Residue replacements in a minibinder against a bacterial acetyltransferase

The starting design is an 84-residue minibinder that lays its β-strands against the [ribosomal protein bS18]-alanine N-acetyltransferase of Ferrimonas aestuarii. All structures and binding outcomes described here come from prediction, and none has been measured.

Target sequence: MGNVVETIMNIEFFPFEQFPMAALLEIESACHPFPWTEAVLSGCQGQGYDFVVAAIKGKPIGYYITHRVLDEATLMNICVHPNHQGKGYGGQLLQNALERLKRHSITHCFLEVRASNKGAGALYQKLGFLLIDKRKGYYRTNGEREDALVMSLQLQ

Starting design: QEIEFFPDENILRFGDSLFAYTKIPDEGMYIFRFVLERNGERKRRYIFAYEEDDKLYAKIENGEEEVFSDFESMLKYLARKLAQ

Modelled complex:
């Protein structure tokens, strides 16, 4: 209900249930070299989850997933289909996520990002996320390990 | 001491300690972001876990890898160890 009226620029935001999982999986597969499975993606629902899809003229172009616990949240996934990247939509998705978290009285948002993912890191820094920790060998990359940057943003 | 598990809320309670968690999928593995709260103080821990042959494996800090039959058993063990 409320997500239909949240229009920023030429995109609108909807709960994930309004779209076939196959369409969301296509976006997931296009965005990530190691995409989440259908079971994992569809399991991001229930208490504390926000799984919100961004669409243009009814066609999904990206989404974000957050999980709220206590007064803290984790940004678990965010992506914009490659055909729609480079147009500022990633920032709009992230801003929508942060505003939703504020409405739920969340005080801090946390995320983990691969150290090599400079594009995502730059986006997070632009929106005020700060590096708070580095976890050595946290991620797998083709049989090797890669460091994770742990970032947080104080909401208020 | 008994550990109370509230799976719908992602919370465990053990004595004076409260544990809240987010299960983060990562390439066939799981990362648990634990928030440990006791006496008004919060600490955060990341626990790396994976699933193989219908069993769960996790390692706490510098400890040995442990095996569990399900997420509840693993989470209760982790909460108990982290409370110490």
């Amino acid at each position: 209900m409320g997500n239909v009226v949240e229009t920023i620029m030429n995109i609108e935001f909807f709960p994930f249930e309004q779209f076939p999982m196959a369409a969301l999986l296509e976006i997931e597969s296009a965005c990530h070299p190691f995409p989440w499975t259908e079971a994992v993606l569809s399991g991001c629902q229930g208490q504390g989850y926000d799984f919100v899809v961004a669409a243009i003229k009814g066609k999904p172009i990206g989404y974000y997933i957050t999980h709220r616990v206590l007064d803290e949240a984790t940004l678990m996934n965010i992506c914009v289909h490659p055909n729609h990247q480079g147009k500022g939509y990633g920032g709009q998705l992230l801003q929508n996520a942060l505003e939703r978290l504020k409405r739920h009285s969340i005080t801090h948002c946390f995320l983990e990002v691969r150290a090599s993912n400079k594009g995502a890191g730059a986006l997070y820094q632009k929106l005020g996320f700060l590096l708070i920790d580095k976890r050595k060998g946290y991620y797998r990359t083709n049989g090797e390990r890669e460091d994770a940057l742990v970032m947080s943003l104080q909401l208020q | 001491q008994e550990i109370e598990f509230f799976p719908d809320e992602n919370i465990l309670r053990f004595g004076d300690s409260l544990f809240a968690y987010t299960k983060i999928p990562d390439e066939g593995m799981y990362i648990f972001r634990f928030v440990l709260e006791r006496n008004g103080e919060r600490k955060r821990r990341y626990i790396f876990a994976y699933e193989e042959d219908d069993k769960l494996y996790a390692k706490i800090e510098n400890g040995e890898e442990e095996v569990f039959s399900d997420f509840e058993s693993m989470l209760k063990y982790l909460a108990r160890k982290l409370a110490q």

Binder L18, A20 and V35 gather around target L70, while binder T22 hydrogen-bonds to target H67. The binder's R33, R42 and R44 form salt bridges with an acidic patch made of target D71 and E72. Farther along, binder P25 rests on target W36 and V40, and binder E27 pairs with target R114. Each variant is built on and compared with the working design, the best so far, which is initially this sequence.

1. Y21D, R42E, R44H and F48M are made together. Both arginines bridge to the acidic patch, whereas Y21 only grazes target H67 and V69, and F48 target Y138. The set is predicted to diminish binding sharply and is dropped. No reliable bound arrangement emerges. Removing positive charge and placing a glutamate opposite target D71 and E72 is a plausible cause, though no replacement is isolated.

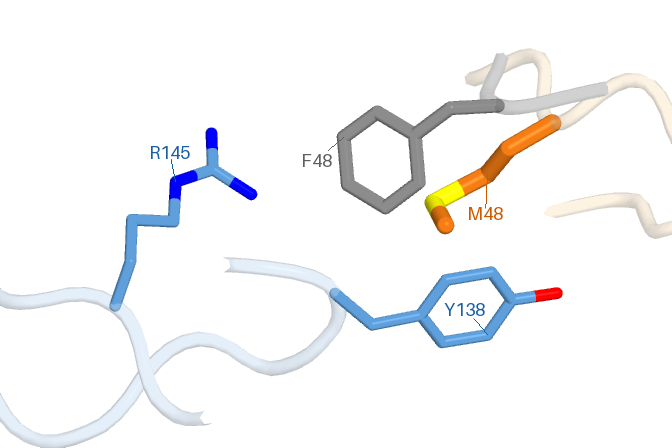
F48M near target Y138 and R145, with the variant laid onto the earlier pose, the old side chain gray, the new one orange and target residues blue. In every panel, a dashed line is a polar contact in that particular model; the discussion ignores those that don't recur across predictions.

2. F48P alone replaces a phenylalanine in marginal contact with target Y138. It is expected to help, and the variant becomes the working design. The proline touches that tyrosine just as faintly, so the contacts do not explain the gain.

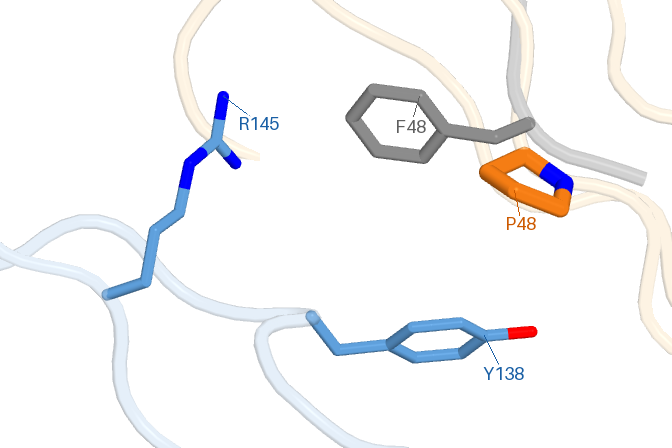
F48P beside target Y138 and R145.

3. E9R changes a loop residue that skims target Q47 and V69, and R33F removes an arginine that pairs with target E72 and lies against target F110. The pair is expected to hurt badly and is discarded. R9 stays peripheral, and F33 only brushes target T74. Binder N10 and I11 gain contacts, but binder T22 loses target M76. The likelier culprit is R33F, since a phenyl ring cannot balance the target's negative charge.

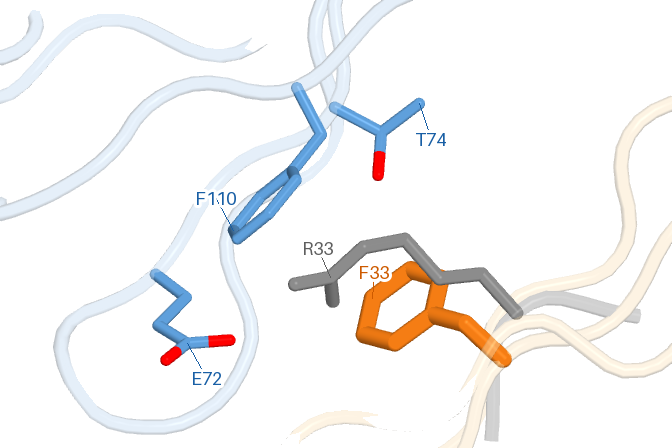
R33F with target E72, T74 and F110.

4. V35I and Y46L are combined. V35 sits against target L70, while Y46 contacts target E112, Y138 and V150 and has a backbone hydrogen bond with target Y138. Predicted to boost binding, both replacements enter the working design. The longer I35 reaches target E72 as well as L70, and L46 moves its contact and backbone bond to target R135. Binder R33 trades target E72 for E112 and hydrogen-bonds to target T74. The strands may fit more snugly, but either replacement could be responsible.

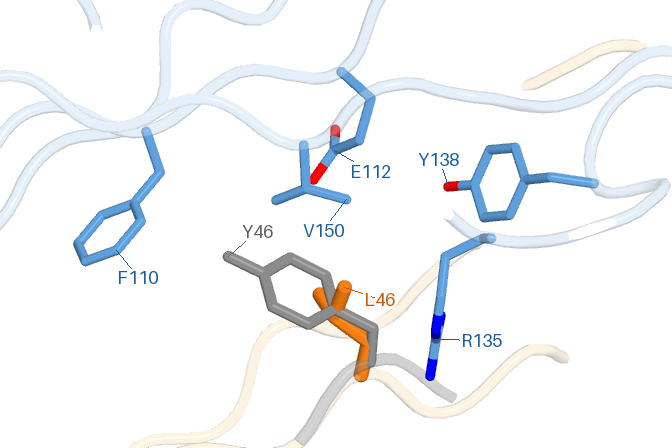
Y46L among target F110, E112, R135, Y138 and V150.

5. N10A shortens an asparagine that leans on target H67. Predicted binding is about the same, and the working design keeps N10. Alanine has only a glancing contact with target H67 and V69, suggesting that the asparagine contributes little.

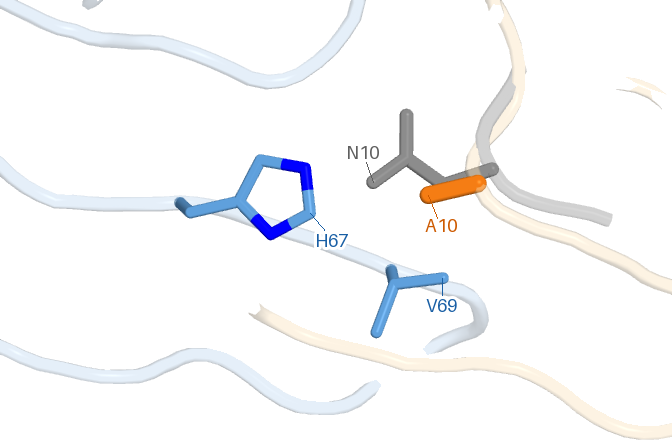
N10A near target H67 and V69.

6. E9R returns with G28D. Both sites lie in loops, where E9 scarcely reaches target Q47 and V69 and G28 has no lasting contact. The expected effect is neutral, and neither is kept. R9 settles against target Q47 and D28 grazes target R140, apparently to little benefit. This tolerance of E9R strengthens the case against R33F in variant 3.

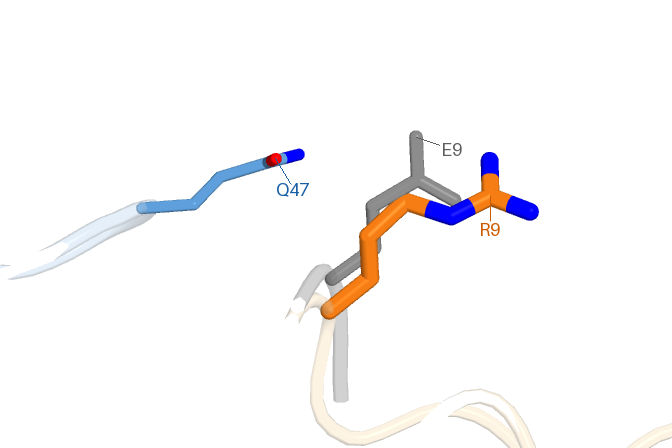
E9R beside target Q47.

7. R33Q replaces the arginine that now bridges to target E112, hydrogen-bonds to target T74 and rests on target F110. This single change is predicted to diminish binding greatly, so R33 stays. Glutamine keeps the hydrogen bond but loses the salt bridge and the aromatic contact. Binder I35 also leaves target L70, although binder L46 gains a backbone bond with target Y138. Polarity alone seems insufficient here without arginine's charge and reach.

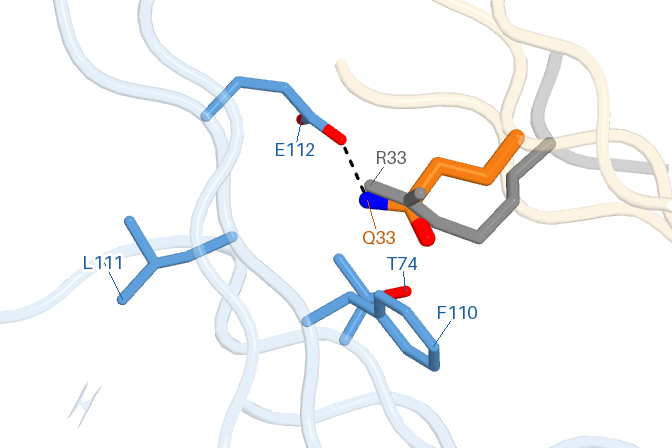
R33Q with target T74, F110, L111 and E112.

8. G28D and Y50E alter two positions with no consistent target contact. The prediction is essentially unchanged, and the working design stands. D28 stays unengaged, while E50 forms salt bridges with target R140 and R145. Such charge pairs may only repay the cost of stripping water from the charged groups.

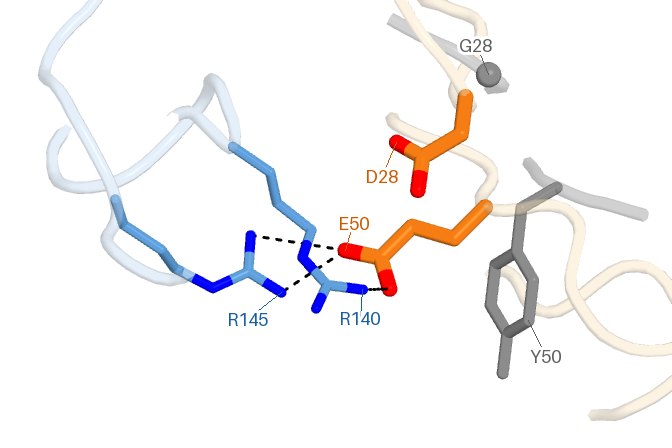
Y50E and G28D with target R140 and R145.

9. R44F removes an arginine that pairs with target E72 and lies along target F110. The replacement is expected to hurt and is not adopted. F44 contacts target I132 instead, binder R33 switches from target E112 back to E72, and binder R42 meets target L70. The new hydrophobic contact probably cannot make up for a missing positive charge in this acidic region.

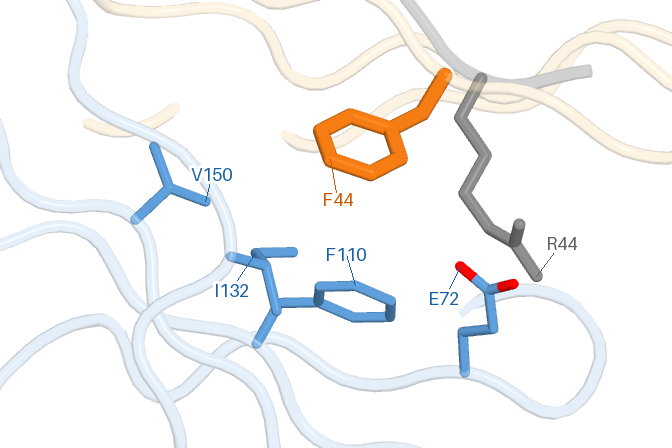
R44F among target E72, F110, I132 and V150.

10. D8E, N10H, G28D and L36I come together. D8 skims target Q47 and N10 rests on target H67, while G28 and L36 have no stable partner. The combination is predicted to boost binding and is carried forward whole. H10 lies against target Y49 as well as H67, and D28 now bridges to target R140. E8 remains marginal and I36 makes no contact. The histidine ring and the new charge pair are both candidate causes, but their effects cannot be separated.

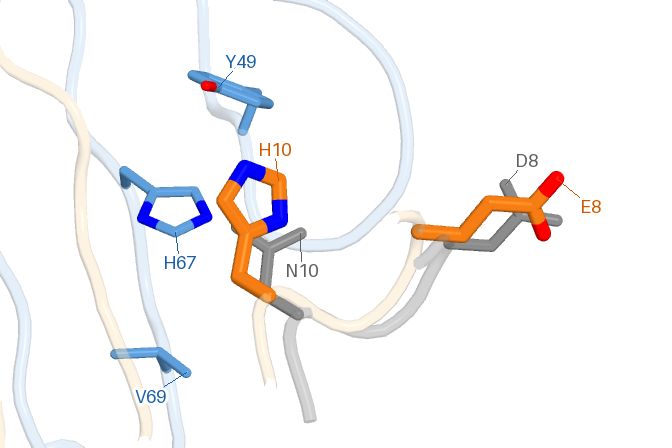
N10H and D8E with target Y49, H67 and V69.

11. Y50E is paired with E64P. Y50 now rests on target R140, and the loop residue E64 makes no steady contact. Binding is expected to stay level, so both are set aside. E50 forms a salt bridge with the same arginine, and P64 remains off the interface. Ring contact and charge pairing appear roughly interchangeable at position 50.

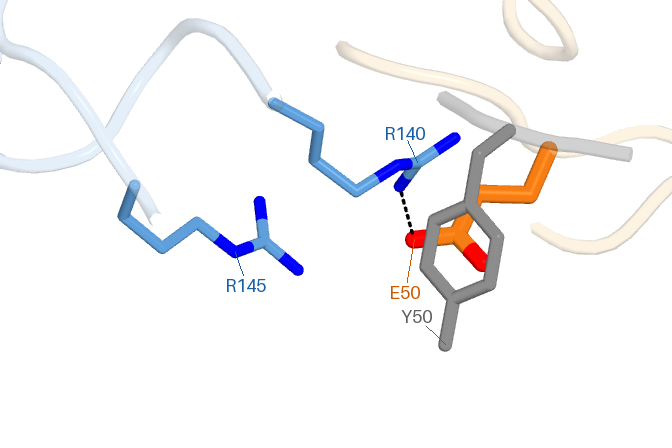
Y50E beside target R140 and R145.

12. L18Y, Y21V, D28I and P48T are introduced. Beforehand, L18 contacts target L70, Y21 grazes target H67 and V69, D28 bridges to target R140, and P48 lies against target Y138. The variant is expected to hurt severely and is rejected. The binder shifts, Y18 nearly loses target L70, and I28 cannot keep the salt bridge. T48 hydrogen-bonds to target D133 and R135. Other contacts appear, but binder A20, T22 and I24 lose their close fit with target L70, H67 and T74, respectively. Crowding by the bulkier Y18 is one possible cause among several.

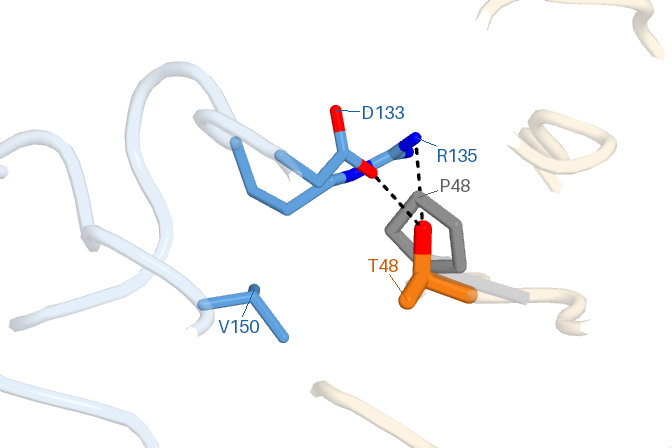
P48T with target D133, R135 and V150, the old binder laid onto the new pose.

13. E9R and Y50E are tried together, where E9 lightly touches target Q47 and V69 and Y50 leans on target R140. No appreciable change in binding is predicted, and neither is retained. R9 stays at the fringe, while E50 bridges to target R140 and R145, again with no apparent advantage over tyrosine.

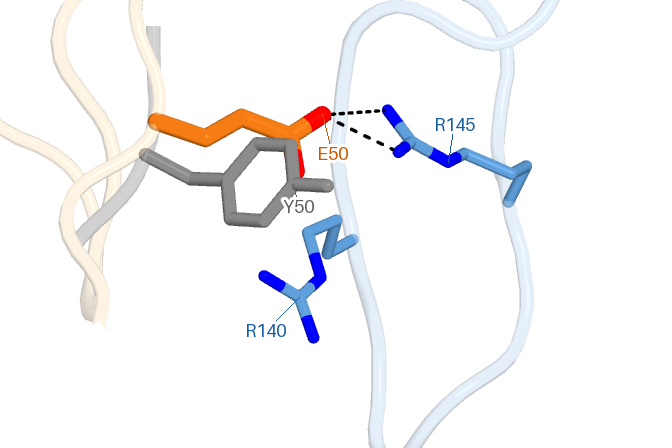
Y50E with target R140 and R145.

14. E8H, E9D, R42Q and P48Y are combined. E8 and E9 sit loosely near target Q47, R42 bridges to target D71 and E72, and P48 contacts target Y138. These replacements are predicted to diminish binding steeply and are dropped. H8 and D9 remain peripheral, Q42 only skims the acidic patch, and Y48 adds a hydrogen bond to target R135. The lost salt bridges are a likely cause, as in variant 1, though giving up the proline may also matter.

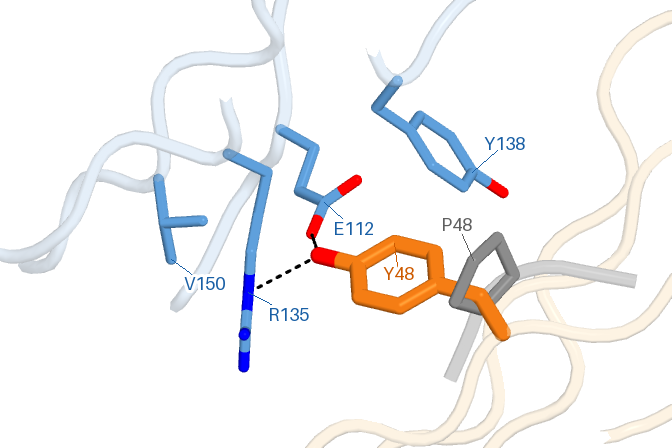
P48Y among target E112, R135, Y138 and V150.

15. I47V trims a strand residue with no regular target contact. It is expected neither to help nor to hurt, and I47 stays. Valine makes only fleeting contact with target Y138, consistent with a side chain that has little part in the interface.

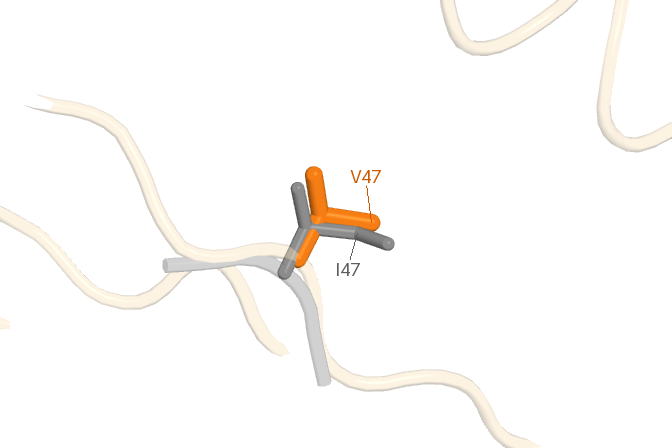
I47V, with no target residue close enough to be drawn.

16. I24V shortens a side chain resting on target T74, and R45A removes an arginine with no settled target partner. Together they are expected to help, and both join the working design. V24 lies against target M76, while A45 stays unengaged. Binder I31 gains contact with target E112 and Y139, and binder L46 gains a backbone bond with target R135. The smaller side chains may let the strands settle closer, though neither replacement is tested alone.

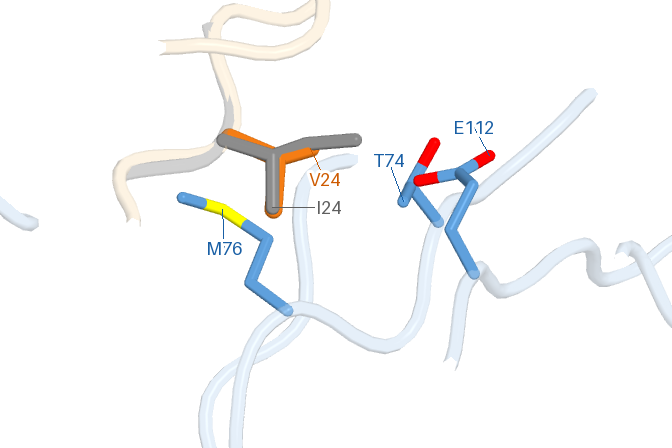
I24V with target T74, M76 and E112.

17. I3V, D26E, D28A and L46I are made. I3 has no steady contact, D26 bridges to target R114 and touches target Y139, and D28 bridges to target R140. L46 lies against target E112, R135 and Y138. Predicted binding holds about level, and the variant is not kept. The salt bridges at binder positions 26 and 28 disappear, and binder E27 loses its bonds to target R114 and T141. I46 exchanges target R135 for V150, and binder Y50 gains contact with target Y138. Either these charge pairs add little or the new contacts offset their loss.

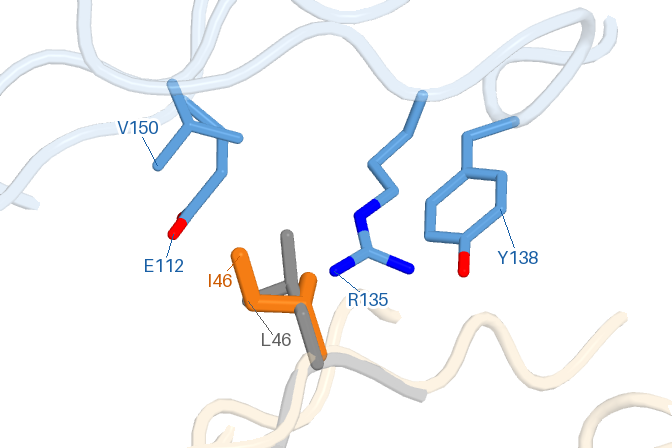
L46I among target E112, R135, Y138 and V150.

The best design overall is variant 16, which carries D8E, N10H, I24V, G28D, V35I, L36I, R45A, Y46L and F48P. It is predicted to bind far better than the starting design, and its interface is modelled with confidence.

Final design: QEIEFFPEEHILRFGDSLFAYTKVPDEDMYIFRFIIERNGERKRALIPAYEEDDKLYAKIENGEEEVFSDFESMLKYLARKLAQ

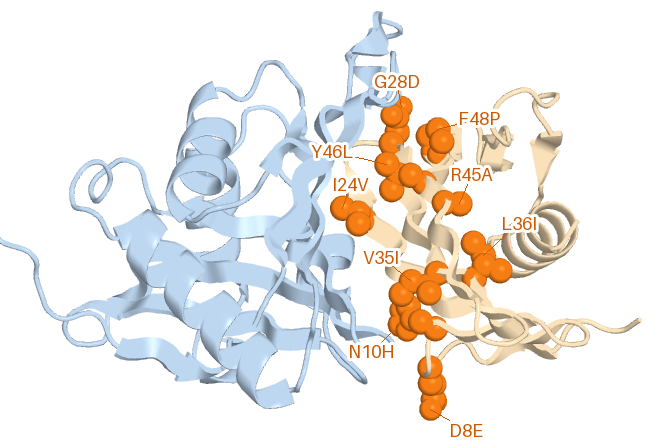
The final complex, with the target pale blue, the binder pale orange and side chains that differ from the start as orange spheres.

Against this target, the predictions most clearly favor arginines at binder positions 33, 42 and 44, facing target D71, E72 and E112. Single replacements support this at 33 and 44, while the evidence at 42 comes from combinations. Every variant that gives up one of these arginines fares worse, whether the substitute is aromatic, neutral polar or acidic.

Around them, the favored designs use compact nonpolar side chains: binder L18, A20 and I35 around target L70, binder V24 on target M76, and binder L46 beside target R135 and Y138. Proline at binder position 48 is the only replacement predicted to help on its own. Binder H10 and T22 cover target H67, and binder P25 sits on target W36, although their individual worth is untested. Bulk at position 18 and loss of P48 are best avoided, with the caution that both occur only alongside other replacements.

Acidic residues at binder positions 26 to 28 complement target R114 and R140 but seem more negotiable. Added charge at position 9 or 50 brings no predicted gain, even where it creates a salt bridge.